# An antibody Fv against a Paenibacillaceae iron-binding protein

The starting design was an antibody Fv with both chains resting on an iron-binding protein from Paenibacillaceae, or possibly one domain of it.

Target: MSKVKITKYDEGPFVIQGSFELVDGSGNTFQTSDTIAVCRCGQSKTQPFCDATHKTCGFREASSAQ

Starting Fv: VH: QVQLQQSGAELMNPGASVKISCKSTGYIKGFSDTEWVKQRPGHGLEWMGEIYPLTGIVNHNEKFKGKAIFTADASSNTAYMELSSLTSEDSAVYYCARGATYKGILEIYWGQGTLVTVSA VL: DVLMTQTPLSLPVSLGDQASISCRSSQTLLSRYGVNLLEWYLQKPGQSPKLLIYKASNRYSGVPDRVSGSGSGTDFTLKISRVEAEDLGVYYCFQDHSFPYTFGGGTKLEIK

A model of the two together, with the target as the first chain:
């Protein structure tokens, strides 16, 4: 059983790779591929998915796993 | 160290199509894109569009929609731009550039450029 | 499209002079998160562009202290405090605040 990989990119999205379901707060399932980018900047025009607005909005965030 | 190597110069007939490659080596620590830039002889720089190879996100300059198609193969670290219906207006050097931000610091790398010449 | 207007178009200098290049945008480049999305590039003949400044004032790795960027909103300036031979070429400002991303028309820094 392979793990789903979720990568947090500095000043960018979460990227989710693998076999998973993305559901809303009511339990409804989004249609997704096996690799998606999820907005972290709050400004994507296609929420919850990234459309590269993190770049044009100047999103700032950096963190490293310990 | 990251390096971008573009495919070689092309001499093309009008109406043909050409596909330019941009292969990157080395590791970029971020959510990277590949951008394409056109420079006609004696002219400035013109942004054509971008692709995020990992996810397939594409943004075009509308001026080049229908002229240029951006694709990528993440497993080979190669991005492609295909130009269609070539005219003399398409004769230019085409650059790829690959960049990402990591810890607030931008890293950007440029290919050497690919000359496309469309014969009369 | 965001229009990027550079002045001057040509800037002849002697080595050791200070040089100043202006870039004005038709719209603000100050993003929602307070970042000015403006870059400066240098292109030498036969070479690809080289990044000098990003986010209006941050020097790219390997760029000497004598090269600096300033400004906010719609008005930006690149300064070179003591011009050296390796500084010669065409300078471009570039915005990635709004699609399509656009370059300025260029400023040629050359020996008079």
């Amino acid at each position: 059983m392979s793990k789903v990989k979720i990568t947090k990119y500095d000043e960018g999205p979460f990227v989710i790779q693998g076999s998973f379901e993305l559901v809303d707060g009511s339990g409804n399932t989004f249609q997704t591929s096996d690799t998606i980018a999820v907005c972290r900047c709050g400004q994507s025009k296609t929420q919850p998915f990234c459309d590269a607005t993190h770049k044009t909005c100047g999103f700032r965030e950096a963190s490293s796993a310990q | 160290q990251v390096q971008l190597q573009q495919s070689g110069a092309e001499l093309m007939n009008p109406g043909a199509s050409v596909k330019i490659s941009c292969k990157s080596t080395g590791y970029i620590k971020g959510f990277s894109d590949t951008e394409w830039v056109k420079q006609r002889p004696g002219h400035g720089l013109e942004w054509m569009g971008e692709i995020y190879p990992l996810t397939g996100i594409v943004n075009h300059n509308e001026k080049f929609k229908g002229k240029a198609i951006f694709t990528a193969d993440a497993s080979s670290n190669t991005a492609y731009m295909e130009l269609s219906s070539l005219t003399s207006e398409d004769s230019a050097v085409y650059y790829c550039a690959r960049g990402a931000t990591y810890k607030g610091i931008l890293e950007i790398y440029w290919g050497q450029g690919t000359l496309v010449t469309v014969s009369a | 499209d965001v229009l990027m207007t550079q002045t001057p178009l040509s800037l002849p200098v002697s080595l050791g002079d200070q040089a100043s290049i202006s870039c004005r945008s038709s719209q603000t480049l100050l993003s929602r998160y307070g970042v000015n999305l403006l870059e400066w590039y240098l292109q030498k003949p036969g070479q690809s562009p080289k990044l000098l400044i990003y986010k209006a004032s941050n020097r790219y790795s390997g760029v000497p202290d004598r090269v600096s960027g300033s400004g906010s909103g719609t008005d930006f300036t690149l300064k070179i405090s003591r011009v050296e031979a390796e500084d010669l070429g065409v300078y471009y400002c570039f915005q990635d605040h709004s699609f399509p991303y656009t370059f300025g028309g260029g400023t040629k820094l050359e020996i008079k």

Numbering is sequential along each chain. Antibody residues carry VH or VL, and unprefixed residues belong to the target. All structures and effects on binding came from computational prediction, and none was measured.

VH D33, E35 and E50 formed salt bridges with K55, on a short target helix. VH F31 lay against Y9, P13, V15 and H54, while CDR-H3 ran along D10 and E11. CDR-L1 covered C57 through R60, and CDR-L3 met K55 and T56. Each mutant was built on and compared with the baseline, the best design up to that point.

## The CDR-L1 and CDR-L3 face

The predicted status of VL S31K+Y101D was lower affinity than the baseline. VL S31 had hydrogen-bonded to the C57 backbone, and VL Y101 had rested against K55 and T56. The mutant could not be docked with confidence, so neither new side chain could be interpreted.

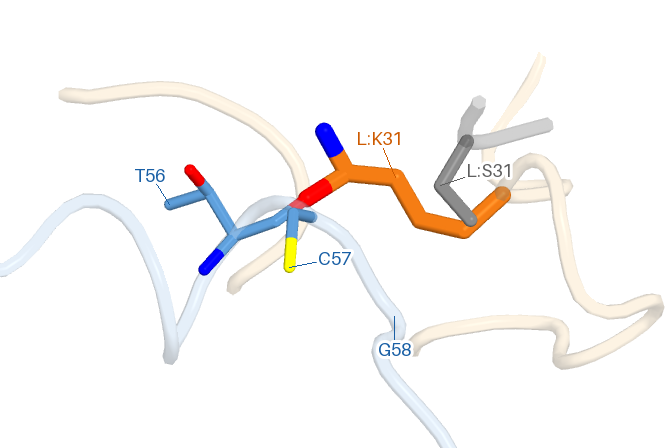
VL S31K near target T56, C57 and G58, with the old side chain gray, the new one orange and the target's residues blue. Here and below, any dashes link polar atoms that lie close in one sampled model; some don't hold up in repeat predictions, and the text doesn't count them.

Modelled binding by VL Y33S+L37W trailed the baseline. VL Y33 had covered C57, G58 and F59 and hydrogen-bonded to the C41 and C57 backbones, while VL L37 had touched T56 and G58. Again no reliable pose emerged. Losing a ring and adding bulk nearby were both plausible causes.

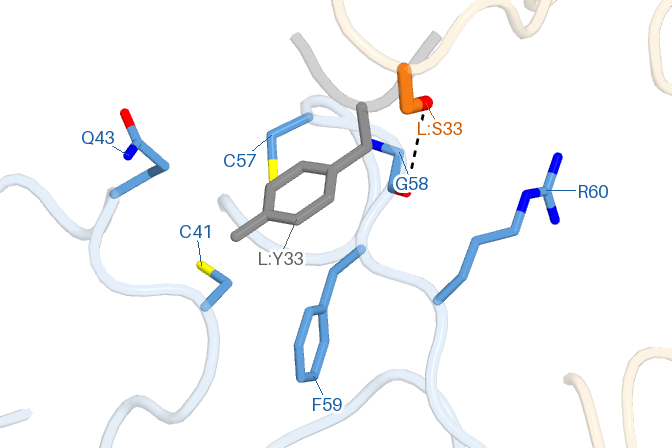
VL Y33S beside target C41 and C57 through R60.

Evaluating VH Y52F + VL Y33F suggested essentially unchanged binding. VH F52 stayed against A52 and reached K55, which VL Y101 stopped touching. VL F33 gave up the hydrogen bond to C41 but kept its packing and its backbone bond to C57. Both hydroxyls seemed dispensable with the rings in place.

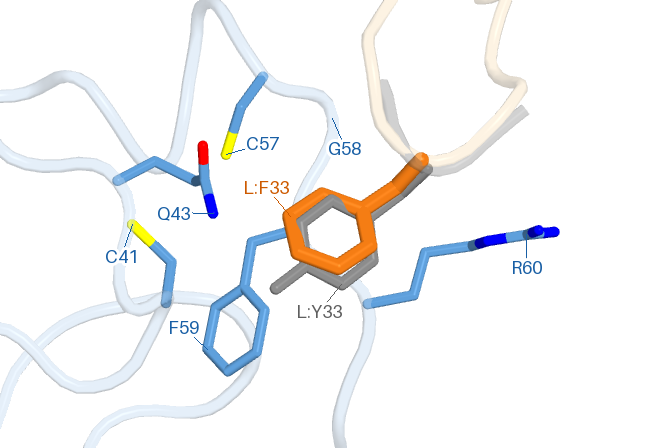
VL Y33F beside target C41, C57, G58 and F59.

With VL R32S+F99R introduced, the computed verdict was improvement, and this became the baseline. VL S32 kept the hydrogen bond to Q43 without the arginine's packing. VL R99 lay against T56 as the phenylalanine had, and added a hydrogen bond to the A52 backbone. Arginine's ability to both pack and donate hydrogen bonds may have helped, though the replacements were not separated.

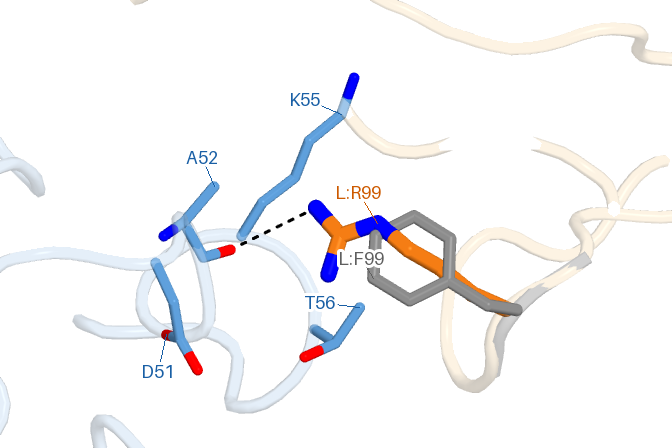
VL F99R among target D51, A52, K55 and T56.

For VL Y33K+L37T, predicted affinity diminished. VL K33 touched only G58, losing the tyrosine's hydrogen bonds and broad coverage, and VL T37 made no lasting contact. The bonds from VL S32 to Q43 and VH K103 to D10 also disappeared, as did VH T101's contact with E11. A flexible lysine probably substituted poorly for a flat ring.

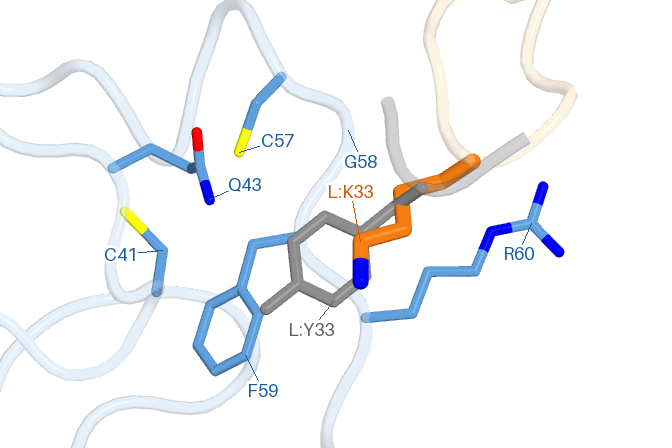
VL Y33K beside target C57, G58 and F59.

## The VH loops and the surroundings of target K55

Computed binding by VH L54T + VL Y101W fell far behind the baseline. VH L54 had packed against V15, whereas the shorter threonine only grazed V15 and T35. VL W101 held T56 but lost K55, and VL S32 let go of Q43. Thinner hydrophobic cover, an oversized ring or both could have been responsible.

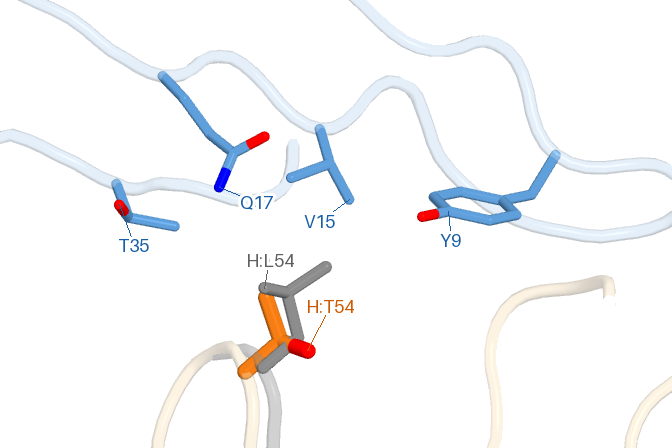
VH L54T facing target Y9, V15, Q17 and T35.

The calculation for VH T101E + VL Y101Q suggested little change in binding. VH E101 still touched E11, now with like charges close together, and VL Q101 merely brushed T56. VH K103 gained a salt bridge to D10, and both it and VH G104 formed backbone bonds to E11. These gains may have offset the lost contacts of VL Y33 with the C57 backbone, VL K55 with E11 and VL R99 with T56.

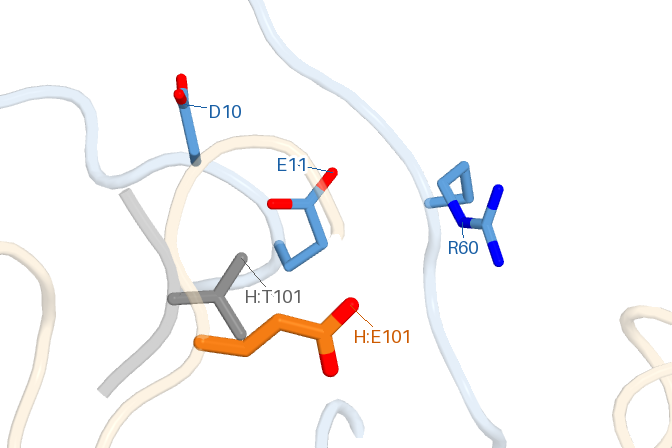
VH T101E near target D10, E11 and R60.

When VH D33E + VL K55H was introduced, the predicted verdict was no real change. The longer VH E33 kept the salt bridge to target K55 and also packed against it. VL H55 lost the lysine's bridge to E11. Possibly in compensation, VH K103 added bonds to D10 and E11, and VH T55 reached V15.

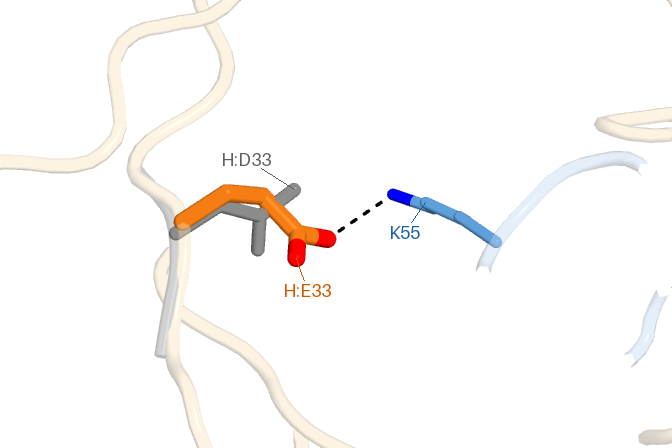
VH D33E next to target K55.

VL L37H+D96R came out with diminished predicted affinity. VL H37 hydrogen-bonded to the T56 backbone but left G58. VL D96 had only skimmed K55 and T56, and the arginine put a positive charge beside K55. VL S32, R99 and Y101 each lost a contact too. Repulsion may have outweighed the new hydrogen bond.

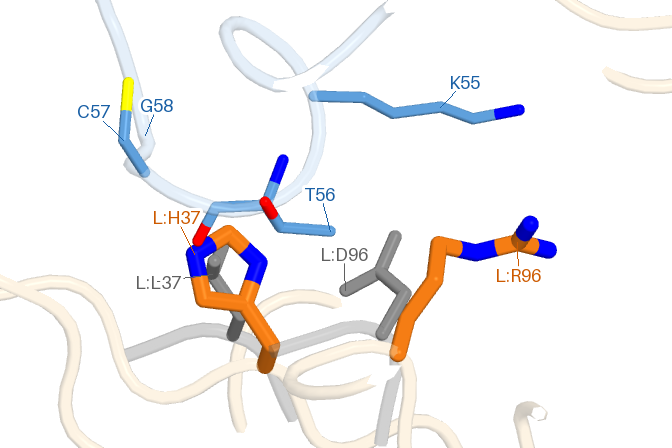
VL L37H and D96R around target K55 through G58.

The VL R99F+Y101H mutant was predicted to bind less well than the baseline. Restoring phenylalanine kept the T56 packing but removed the hydrogen bond to A52, and VL H101 lost K55 and scarcely reached T56. This fitted a useful role for VL R99, although the histidine could also have caused the drop.

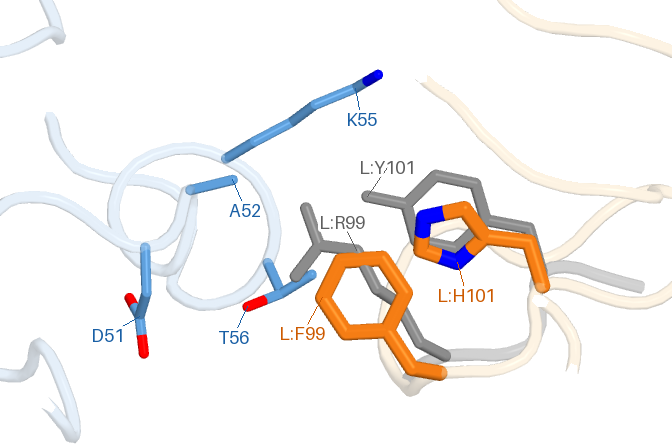
VL R99F and Y101H near target D51, A52, K55 and T56.

Modelling VH Y102R + VL Y101D suggested roughly unchanged binding. VH R102 packed against acidic D10, which the tyrosine had only grazed, while VL D101 had no stable contact. VH K103's backbone bond moved from D10 to E11, and VH T55 reached V15. VL Y33 lost its backbone bond to C57, and VL K55 its salt bridge. A ring at VL 101 thus appeared dispensable in this combination.

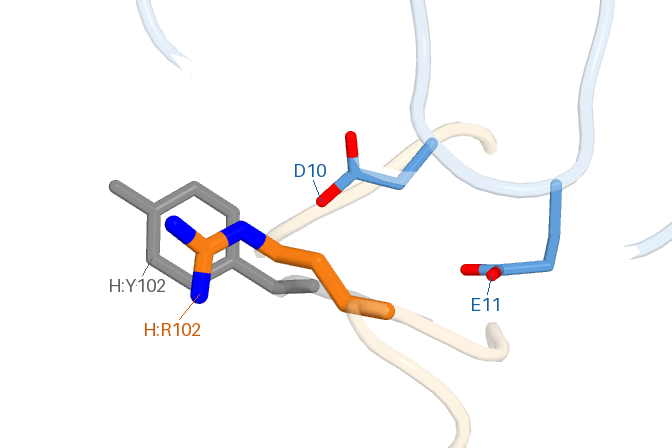
VH Y102R beside target D10 and E11.

With VH D33E + VL R99K, the computed verdict was severe impairment. VH E33 still bridged to K55, and VL D96 gained contact there. VL K99 bonded to the backbone of D51 instead of A52 and left T56. Since VH D33E had been tolerated in another pairing, the lysine was the likelier culprit, suggesting that positive charge alone could not replace arginine.

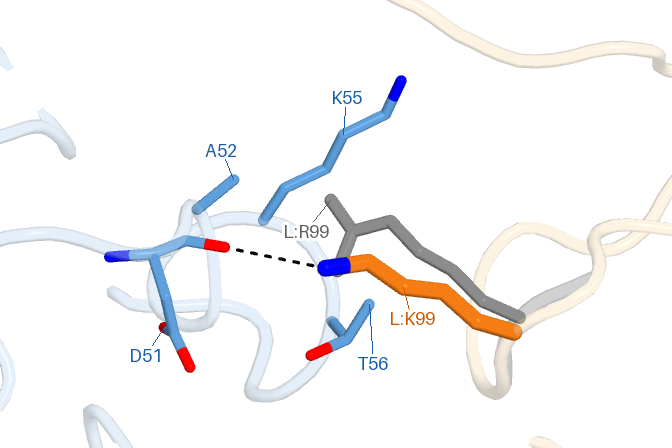
VL R99K among target D51, A52, K55 and T56.

For VH Y52W + VL Y101W, expected affinity was greatly diminished. VH W52 extended from A52 onto H54 and K55, and VL W101 kept K55 and T56. However, VH E50 lost its salt bridge, VL L37 left G58 and VL R99 left T56. The larger rings probably crowded the helix, and both mutants containing VL W101 had now fared badly.

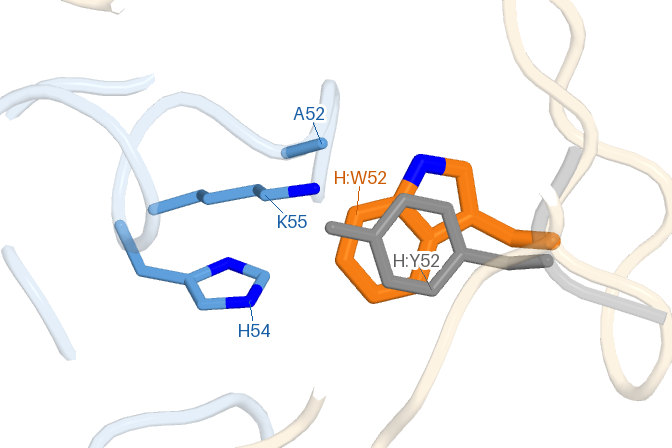
VH Y52W against target A52, H54 and K55.

## The target's C57 to R60 stretch and the D10/E11 loop

Predicted binding by VL Y33W+V35Q surpassed the baseline, and both replacements were carried forward. VL W33 lost the C41 hydrogen bond but kept the backbone bond to C57 and extended its packing to R60. VL Q35 retained the valine's R60 contact and added packing and a hydrogen bond at G58, whose lack of a side chain leaves its backbone accessible. Together these apparently outweighed the loss of VL K55's bridge to E11.

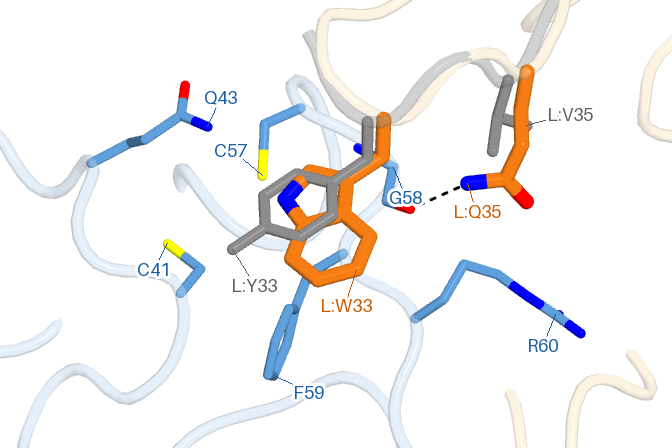
VL Y33W and V35Q along target C57, G58, F59 and R60.

Assessing VH N59V+T101N suggested poorer binding. VH N59 had lightly touched D51 and A52, and the valine brushed only D51. VH N101 packed against E11 as the threonine had, and VH Y52 gained H54. These small contact changes did not explain the decline.

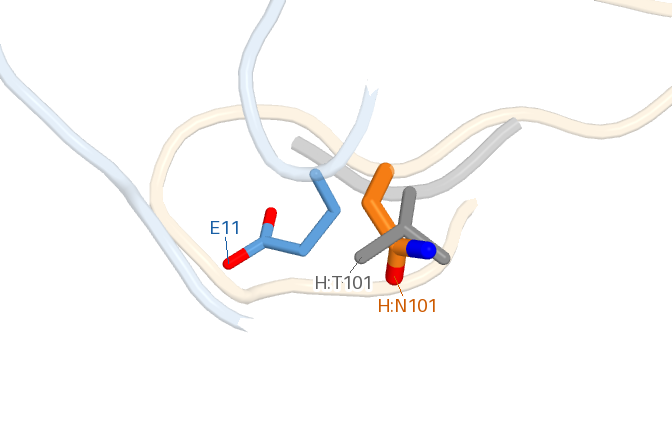
VH T101N next to target E11.

Once VH E50D+T101L was introduced, the modelled verdict was impairment. VH D50, one methylene shorter than glutamate, lost the salt bridge and hardly reached K55. VH L101 kept the E11 contact, and VL D96 moved against K55. The missing bridge was the most evident explanation, though the leucine may have contributed.

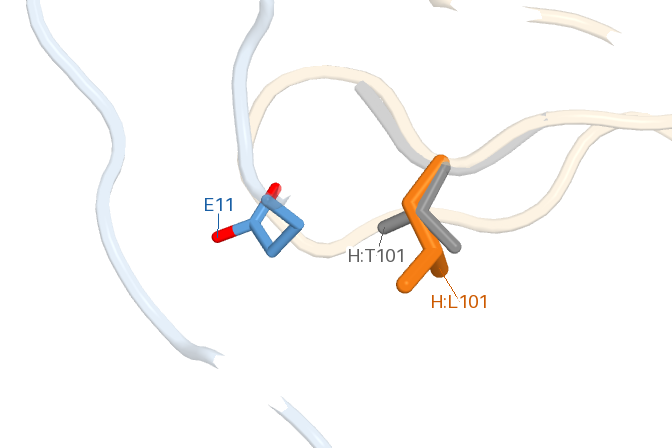
VH T101L next to target E11.

Predicted affinity dropped sharply for VH D33R + VL S31N. VH R33 put a positive charge against K55 in place of a salt bridge, and VH E35 and E50 lost their bridges too. VH K103 also released D10. VL N31 added a hydrogen bond to the T56 backbone, VL D96 bridged to K55 and VH T55 reached A37, but disruption of the acidic pocket probably dominated.

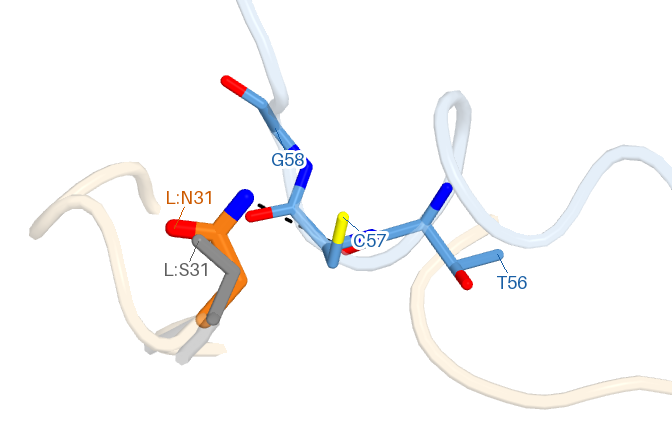
VL S31N beside target T56, C57 and G58.

Computed binding by VH K103N + VL Y101F exceeded the baseline, and the pair was kept. VH N103 retained the backbone bond to D10, added one to E11 and exchanged the lysine's hydrogen bond to S64 for packing on A62. VL F101 lay against K55 and T56 just as the tyrosine had, and VH T55 gained A37. Better backbone pairing may have helped, but neither replacement was tested alone.

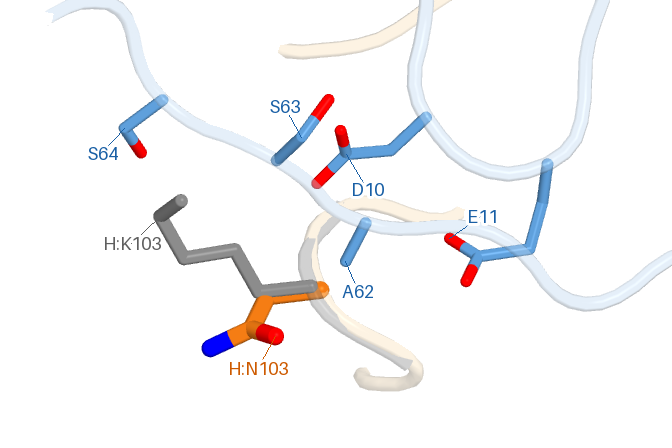
VH K103N near target D10, E11, A62 and S64.

## What this target wants from a binder

The best design combined VH K103N with VL R32S+Y33W+V35Q+F99R+Y101F. It had a confidently modelled interface and was predicted to bind far better than the starting Fv.

Final Fv: VH: QVQLQQSGAELMNPGASVKISCKSTGYIKGFSDTEWVKQRPGHGLEWMGEIYPLTGIVNHNEKFKGKAIFTADASSNTAYMELSSLTSEDSAVYYCARGATYNGILEIYWGQGTLVTVSA VL: DVLMTQTPLSLPVSLGDQASISCRSSQTLLSSWGQNLLEWYLQKPGQSPKLLIYKASNRYSGVPDRVSGSGSGTDFTLKISRVEAEDLGVYYCFQDHSRPFTFGGGTKLEIK

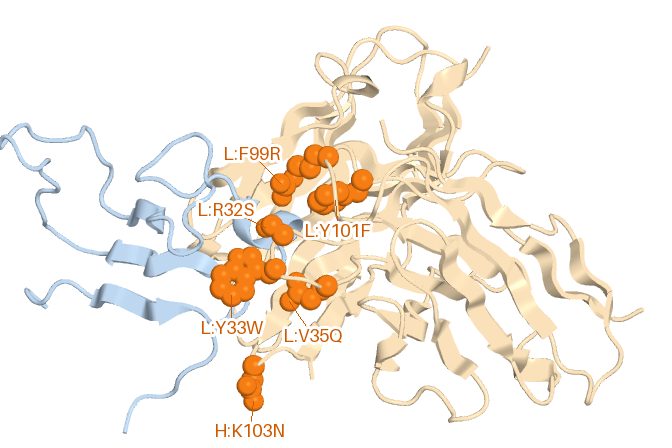
The final complex, with the target pale blue, the Fv pale orange and the side chains that differ from the start as orange spheres.

The predictions favored an acidic pocket around target K55, formed by VH D33, E35 and the full-length glutamate at VH 50. Beside it they favored arginine at VL 99, reaching both T56 and the A52 backbone. Phenylalanine or tyrosine suited VL 101, although glutamine and aspartate were tolerated in some pairings.

Along C57 to R60, the models preferred an aromatic ring at VL 33, with tryptophan alongside VL Q35 doing best. VL S31 and S32 supplied hydrogen bonds to C57 and Q43. Hydrophobic VH F31 and L54 covered the patch around V15, though VH F31 was never varied, and CDR-H3 held D10 and E11 through backbone bonds, with asparagine at VH 103.

Because every replacement came in a pair, the warnings remained inferences. The predictions argued against arginine at VH 33 or VL 96, shortening VH E50 or L54, lysine at VL 99, tryptophan at VL 101 or VH 52, and replacing VL L37 while removing the ring at VL 33.